# Minibinder mutations against the Phe-Arg-Arg strand of beta-glucosidase

Two neighbouring arginines, just after a phenylalanine on an exposed strand, give this site its character: positive charge beside greasy surface. The target is beta-glucosidase from Neognathae, possibly one domain of it; enzymes of this name cleave beta-linked glucose from larger molecules. The binder is a 79-residue helical minibinder. Every structure and every effect on binding described here is computed, not measured at the bench, so whether any of these designs really binds is unknown.

Target sequence: MENYTMEGRTYRYYGQEAPLYPFGYGLSYTTFQYRDLVLSPPALPVCANLSVSVVLENTGQRDGEEVVQLYLRWEQSSVPVPRWQLVAFRRVAVLAGRETKLSFQVVAEQRAIWAQDWHLEPGTFTLFVGGQQPGQQMRVPSEVLSARFTVTGAARPLRGC

Starting binder: MKYSFEEIQEIGKKAIESGDYSAADDFTDDDLFLLMQLMGPNEILHKVIEFIQENLSASNAEIFQFFLKLYEEWKKENQ

Here is the predicted structure of the unmutated complex.
């Protein structure tokens, strides 16, 4: 069943095999590049938020939209944690050949772990920014940048922030 | 972010209680993400991202509704 009724809308089917062409396939595909990932400050106390900036460029010939994703990885943790903790997403439209600077906050609550209560621990973290999960195999790969930051001080309950 | 943490929680609660998710269309993507992260586990969030990547034109109400479907399934399995 084909229905191109409107304006770049996609067909979606639930409970069946997915269509061969997702939204934007073949008509609005473009490529993106990330650069200038900056974490500020690169060392912060346990209750502080992290500021993240990055430049997103549409390197292709067509206007497009990227689903920008931020992931956090604990390099050390006293308890089991997810390998890739999603901490932000944003749909960003960028005209062909243009770029935009993006800013995110990663709040202290997003680093909390559960061990009888929610609390924050010092240590080393890696932040990932890109159009896909780090290491994910995709038909149309997107770039993922990373940078490390440290969290300093003593572990403390989240409520004490 | 357009809304405070508390406002996001209250809007989400009312949407769930009423079954009317159109209020989520007032959220930015940042607001919507924070609401979903407060409610559900990381594994559901990853599935929601896949849905968004496959459906870029989906409204925030549609995205939240998809999240709630997964969240309710997760709750049943974990209760």
């Amino acid at each position: 069943m084909e229905n191109y009724t409107m304006e770049g809308r996609t067909y979606r089917y639930y409970g069946q095999e997915a269509p061969l062409y997702p939204f934007g396939y073949g008509l609005s595909y473009t490529t993106f590049q990330y650069r200038d990932l900056v974490l500020s400050p690169p060392a912060l106390p346990v209750c502080a938020n992290l500021s993240v900036s990055v430049v997103l460029e549409n390197t292709g010939q067509r206007d497009g939209e990227e689903v920008v994703q931020l992931y956090l990885r604990w390099e050390q943790s006293s308890v089991p944690v997810p390998r890739w903790q999603l901490v932000a997403f944003r749909r960003v439209a960028v005209l062909a050949g243009r770029e935009t600077k993006l800013s995110f906050q990663v709040v202290a609550e997003q680093r909390a772990i559960w061990a009888q209560d929610w609390h924050l621990e010092p240590g080393t973290f890696t932040l990932f920014v890109g159009g896909q999960q780090p290491g994910q195999q995709m038909r149309v790969p997107s770039e993922v940048l990373s940078a490390r930051f440290t969290v300093t001080g003593a572990a403390r309950p989240l409520r004490g922030c | 972010m357009k809304y405070s943490f508390e406002e996001i929680q209250e809007i989400g609660k009312k949407a769930i209680e009423s079954g009317d998710y159109s209020a989520a269309d007032d959220f930015t993507d940042d607001d919507l993400f924070l609401l979903m992260q407060l409610m559900g586990p990381n594994e559901i969030l990853h599935k929601v991202i896949e849905f968004i990547q496959e459906n870029l034109s989906a409204s925030n109400a549609e995205i939240f509704q998809f999240f709630l479907k997964l969240y309710e399934e997760w709750k049943k399995e974990n209760q």

The arginines are target Arg90 and Arg91, beside target Phe89. In the starting model, binder helix 3 brings Asp29 to Arg91, Asp30 to Arg90, and Phe33 against Leu86 to Phe89. Helix 4 adds Asn42 and His46, which hydrogen-bond around target Trp84, then Ile49, Ile52 and Gln53. The backbone of the following loop bonds to Arg91. This design is the first parent.

## Asp30Phe + Gln53Val

With both mutations in place, the modelled interface deteriorates sharply, and the parent stays. Asp30, on helix 3, loses its salt bridge with target Arg90; Phe30 rests on Val107 and Gln110 instead. On helix 4, Gln53 gives up a hydrogen bond to the backbone of Gly131, while Val53 touches Gly26 and Val67. The likely reason is that neither nonpolar side chain can replace the polar contact it removes, though the two effects can't be separated.

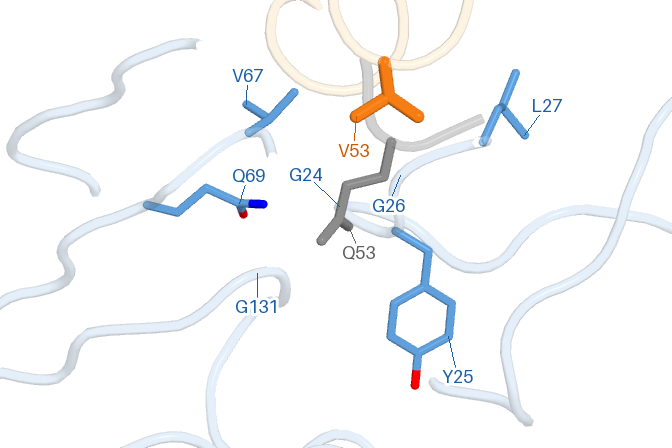
Close-up of Gln53Val, with the old side chain gray, the new one orange and target residues, including Val67 and Gly131, blue. These views use one predicted model apiece and draw its polar contacts as dashes; the text counts only contacts that most of the models share.

## Glu73Lys

This candidate reverses a charge on helix 5, and the modelled interface is essentially unchanged; the parent stays. Neither Glu73 nor Lys73 makes a lasting contact with the target. Position 73 probably lies too far out for its charge to matter much.

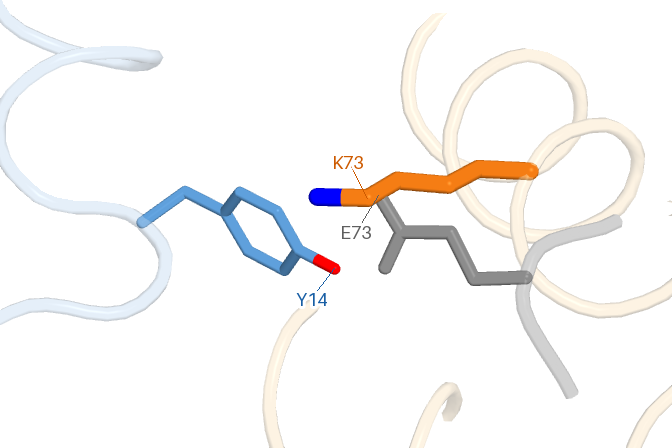
Close-up of Glu73Lys, with target Tyr14 drawn.

## Ser57Lys

In the loop after helix 4, lysine replaces serine, and the modelled interface holds about level, so the parent is kept. Ser57 only grazes target Phe23, and Lys57 settles on nothing. Asn42 also loses its touch on Pro82, without visible cost. There was probably little at position 57 to lose.

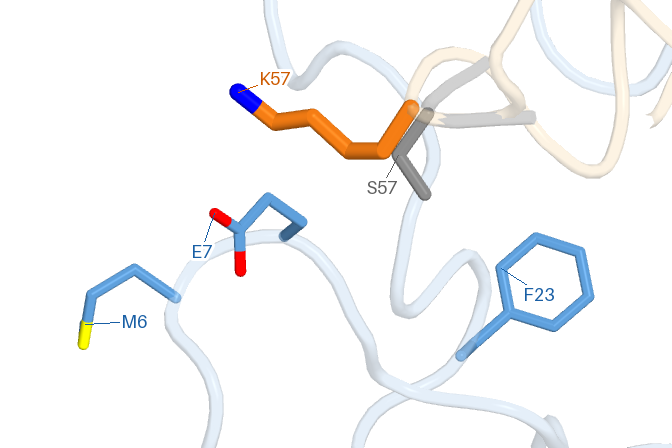
Close-up of Ser57Lys, with target Met6, Glu7 and Phe23 drawn.

## Leu56His

One residue earlier in the same loop, histidine replaces leucine. The modelled interface neither gains nor loses appreciably, and the parent stays. Position 56 bonds to target Arg91 through its backbone, and that bond survives. The His56 side chain adds a hydrogen bond to Glu65 and contact with Val67. Why these extras bring no predicted gain is not clear from the contacts.

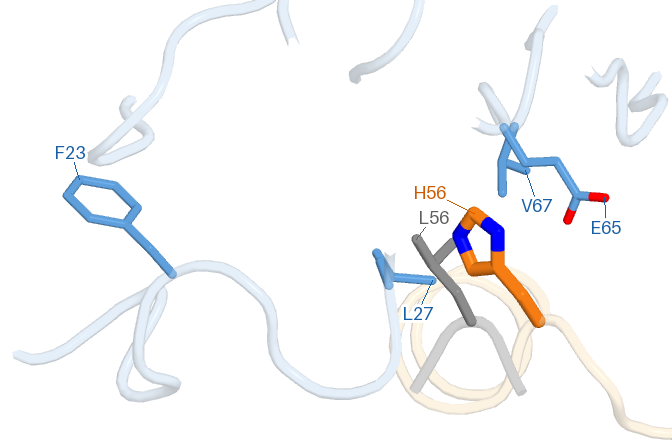
Close-up of Leu56His, with target Phe23, Leu27, Glu65 and Val67 drawn.

## Phe33Asn + Leu56Pro

For this pair the modelled interface deteriorates, and the parent is retained. Phe33, in the middle of helix 3, covers target Leu86, Val87, Ala88 and Phe89. Asn33 keeps only Ala88 and Phe89, adding a hydrogen bond to the backbone of Val87. In the loop, Pro56 loses the backbone bond to Arg91, and the binder shifts on the target. A small polar side chain probably covers this greasy strand poorly, but proline may share the blame.

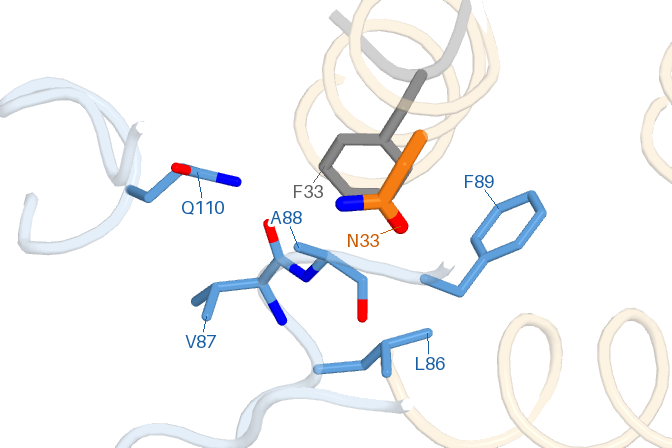
Close-up of Phe33Asn, with target Leu86, Val87, Ala88, Phe89 and Gln110 drawn.

## His46Asn + Ile52Phe

Here two helix 4 positions change together and the modelled interface deteriorates severely; the parent remains. His46 touches target Tyr71 and hydrogen-bonds to Gln133 and to the backbone of Trp84, whereas Asn46 reaches none of them. Phe52 touches the same residues as Ile52: Val67, Phe89 and Arg91. The shorter Asn46 side chain is a plausible cause, but the bulkier Phe52 cannot be cleared.

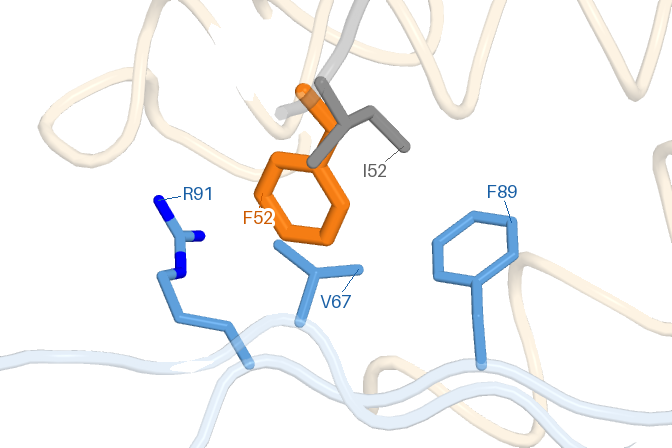
Close-up of Ile52Phe, with target Val67, Phe89 and Arg91 drawn.

## His46Tyr + Leu56Trp

With an aromatic residue at each position, the modelled interface deteriorates, and the parent is kept. Tyr46 touches Tyr11, Tyr71, Leu86 and Gln133 but loses both of histidine's hydrogen bonds. Trp56 keeps the backbone bond to Arg91 and spreads over Glu65, Val92 and Ala93. The binder shifts, and Asn42 loses its bond to the backbone of Trp84. Added aromatic surface apparently does not repay the lost polar contacts, though the pair hides each mutation's share.

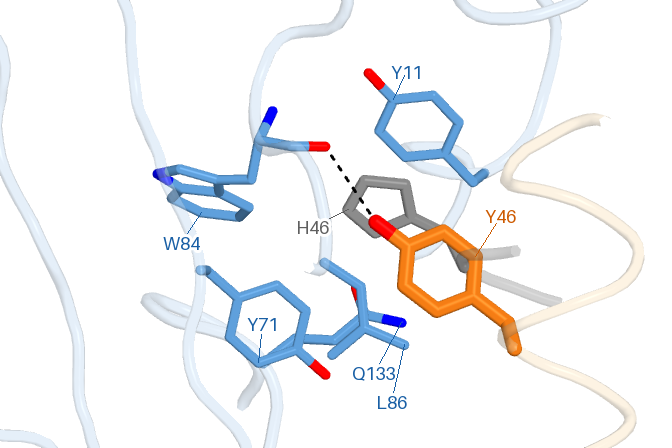
Close-up of His46Tyr, with target Tyr11, Tyr71, Trp84, Leu86 and Gln133 drawn.

## Asn42Met

Methionine at the start of helix 4 makes the modelled interface deteriorate, so the parent stays. Asn42 hydrogen-bonds to the side chain of target Gln85 and to the backbone of Trp84 and Leu86. Met42 still touches Gln85 and Leu86, but makes no hydrogen bond. His46 loses its bond to Trp84 as the binder shifts. The simplest inference is that a nonpolar side chain cannot satisfy this polar stretch.

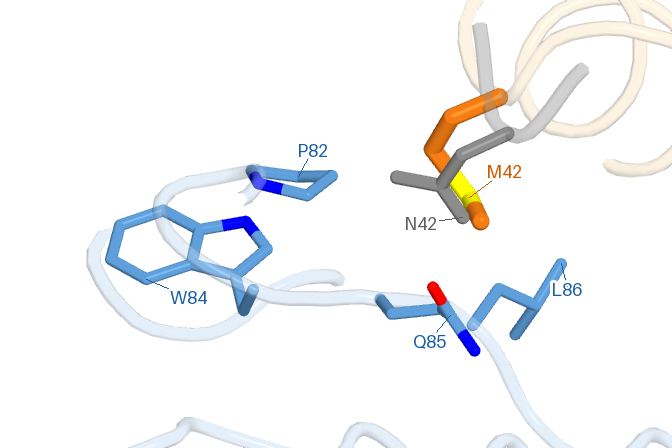
Close-up of Asn42Met, with target Pro82, Trp84, Gln85 and Leu86 drawn.

## Asn42Leu + Asn55Asp

This candidate's modelled interface deteriorates badly, and the parent is again retained. Leu42 lies against Pro82 and Gln85 but, like methionine, makes none of asparagine's hydrogen bonds. In the loop, Asn55 had only a faint contact with Phe23, which Asp55 drops. The bonds from His46 to Trp84 and from the backbone of residue 56 to Arg91 also go. Loss of polarity at position 42 is the likelier cause, but the pairing leaves that open.

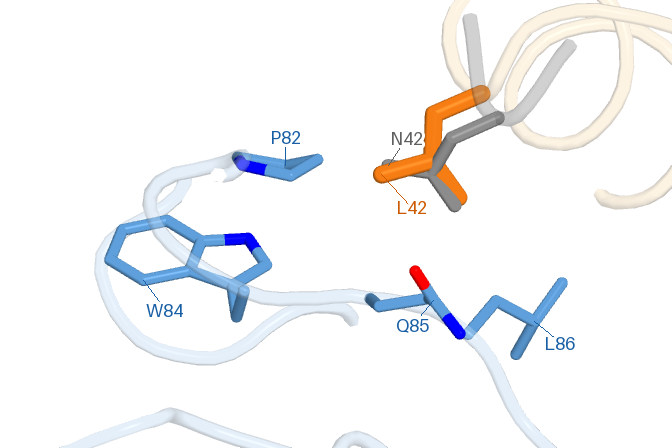
Close-up of Asn42Leu, with target Pro82, Trp84, Gln85 and Leu86 drawn.

## Phe5Tyr + Asp30Glu

Together these mutations improve the modelled interface, and the candidate becomes the new parent. Phe5, on helix 1, touches nothing on the target; Tyr5 reaches Val107 and Glu109. On helix 3, Glu30 keeps the salt bridge with Arg90 and also touches Phe104. Glu6 now sits near Glu109, a pairing of like charges that should not help. Extra contact with the charge preserved may explain the gain, but credit cannot be divided.

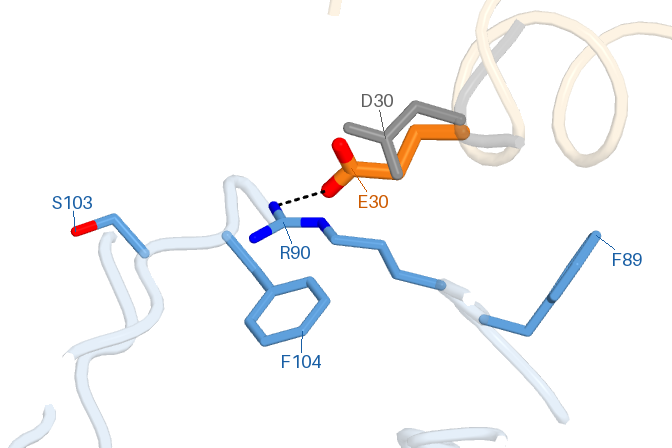
Close-up of Asp30Glu, with target Phe89, Arg90, Ser103 and Phe104 drawn.

## Tyr5Phe + Leu34Gln

Made on the new parent, this pair leaves the modelled interface about where it was, and the parent stays. Phe5 loses Val107 and Glu109, while Gln34 gives up leucine's contact with Gln110. The binder shifts: Asn42 gains Leu86 and His46 gains Trp84, while Glu6 moves away from Glu109. These changes may offset one another, so the result does not show what Tyr5 is worth alone.

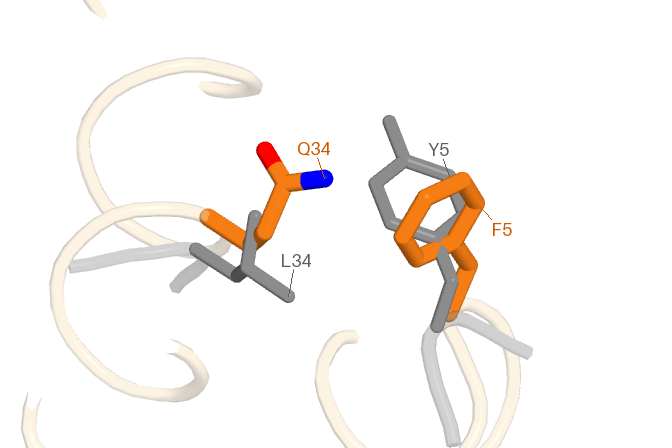
Close-up of Tyr5Phe and Leu34Gln, with the old binder laid onto the new pose and no target residue close enough to be drawn.

## Asn42Gln

Glutamine at position 42 gives a modelled interface on a par with the parent, which is kept. Gln42 touches Pro82, Gln85 and Leu86 and keeps the hydrogen bond to the backbone of Leu86, but loses those to Trp84 and Gln85. Retaining an amide probably makes this swap milder than methionine.

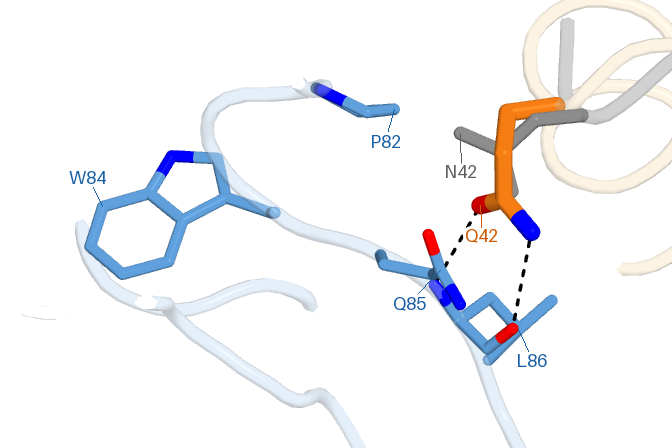
Close-up of Asn42Gln, with the old binder laid onto the new pose and target Pro82, Trp84, Gln85 and Leu86 drawn.

## Leu56Ala

Trimming the loop leucine to alanine changes the modelled interface very little, and the parent stays. The backbone bond from residue 56 to Arg91 disappears and the binder shifts. Asn42 loses its bond to Trp84 but gains contact with Leu86. The contacts do not explain why these losses cost so little.

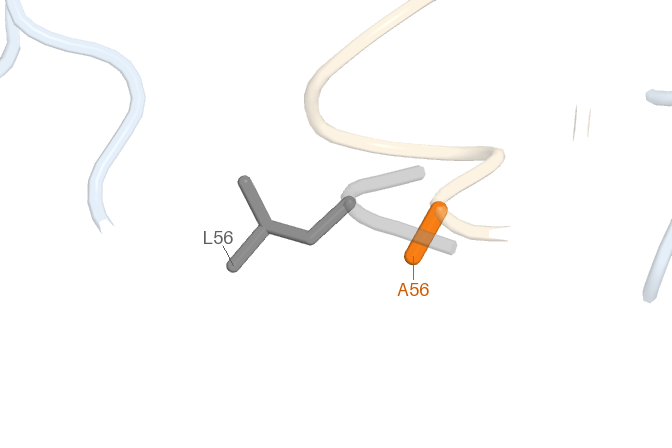
Close-up of Leu56Ala, with the old binder laid onto the new pose and no target residue close enough to be drawn.

## Asp29Val + Glu30Leu

With both acids on helix 3 replaced, the modelled interface deteriorates drastically; the parent stays. Asp29 loses its salt bridge and backbone hydrogen bond to Arg91, leaving Val29 only Phe89. Glu30 loses its salt bridge with Arg90, and Leu30 turns up against Leu86, Val87 and Ala88. Nonpolar side chains cannot balance the arginines' charge, which probably accounts for much of the loss.

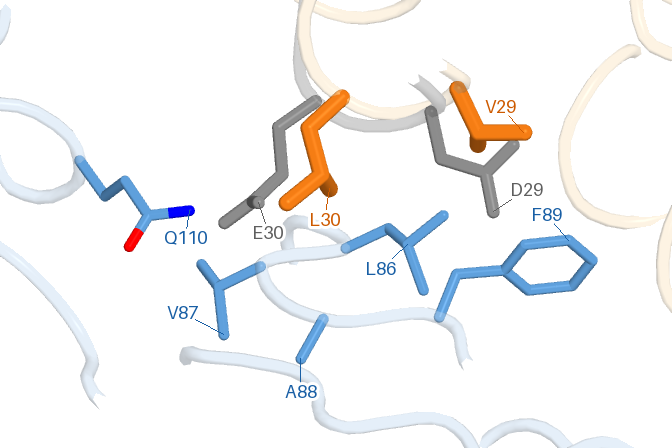
Close-up of Asp29Val and Glu30Leu, with the old binder laid onto the new pose and target Leu86, Val87, Ala88, Phe89 and Gln110 drawn.

## Ile52Val

This single mutation on helix 4 improves the modelled interface, and the candidate becomes the parent. Val52 touches the same target residues as Ile52: Val67, Phe89 and Arg91. The listed contacts therefore do not account for the gain; a slightly smaller side chain may simply fit better.

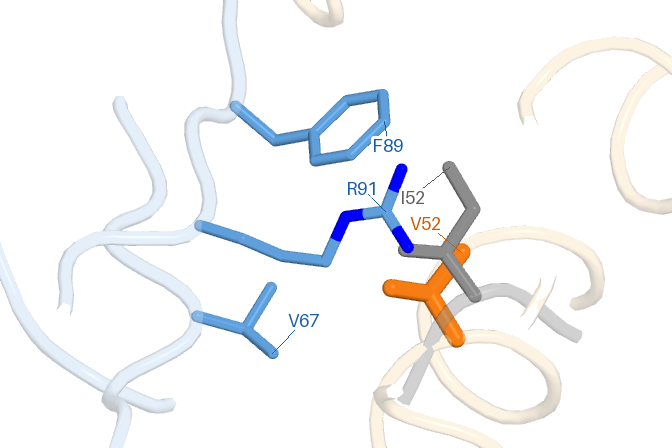
Close-up of Ile52Val, with target Val67, Phe89 and Arg91 drawn.

## Ile49Tyr

One turn earlier on helix 4, tyrosine makes the modelled interface deteriorate heavily, and the Val52 parent stands. Ile49 nestles against Gln69, Leu86 and Phe89; Tyr49 keeps only Gln69. The binder shifts, costing Asp29 its contact with Phe89 and Asn42 its hydrogen bond to Gln85. Tyrosine is probably too large and too polar for this spot.

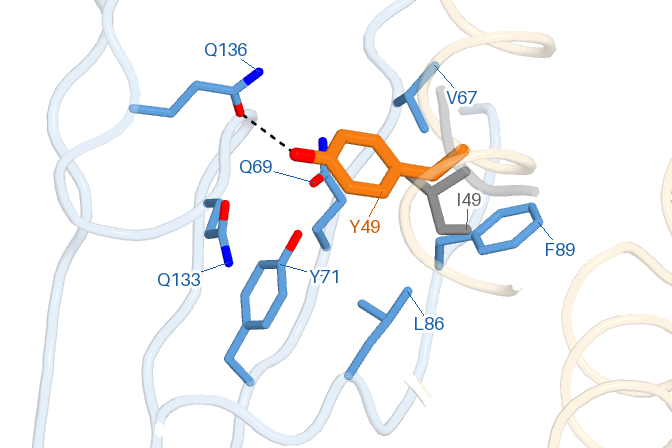
Close-up of Ile49Tyr, with target Gln69, Leu86 and Phe89 among the residues drawn.

## The best design and what this target wants

The overall best is the starting design with Phe5Tyr, Asp30Glu and Ile52Val, and its modelled interface is far better than the original.

Best binder: MKYSYEEIQEIGKKAIESGDYSAADDFTDEDLFLLMQLMGPNEILHKVIEFVQENLSASNAEIFQFFLKLYEEWKKENQ

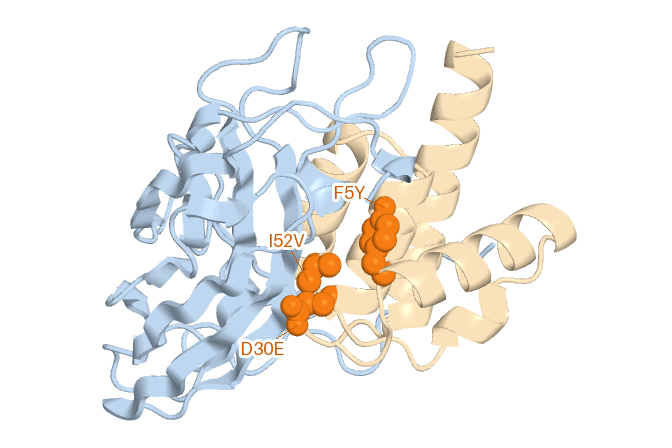
The whole final complex, with the target pale blue, the binder pale orange and the side chains that differ from the start shown as orange spheres.

The predictions favor acids facing the arginines: aspartate at position 29 for Arg91, and glutamate or aspartate at 30 for Arg90. Nonpolar replacements there appear only in candidates that fare much worse, though always alongside another mutation.

Between these charges and helix 4, the target wants greasy side chains of the right size. Phe33 covers Leu86 to Phe89, and isoleucine suits position 49, where tyrosine alone is heavily penalized. At 52, valine is predicted to beat isoleucine; phenylalanine is doubtful, having been tried only in a losing pair.

Around Trp84, the interface needs polarity. Position 42 favors a side-chain amide: asparagine or glutamine serves, while methionine is worse and leucine fares badly in a pair. His46 and Gln53 look worth keeping for their hydrogen bonds, but their replacements were never tested alone.

The edges are more forgiving. Position 56 accepts histidine or alanine, while proline and tryptophan remain uncertain because they came in losing pairs. Lysine at 57 or 73 changes little. Tyr5 adds modelled contacts, but its separate value is unsettled. Above all, the predictions advise against trading the polar partners of Arg90, Arg91 and the Trp84 stretch for extra greasy surface.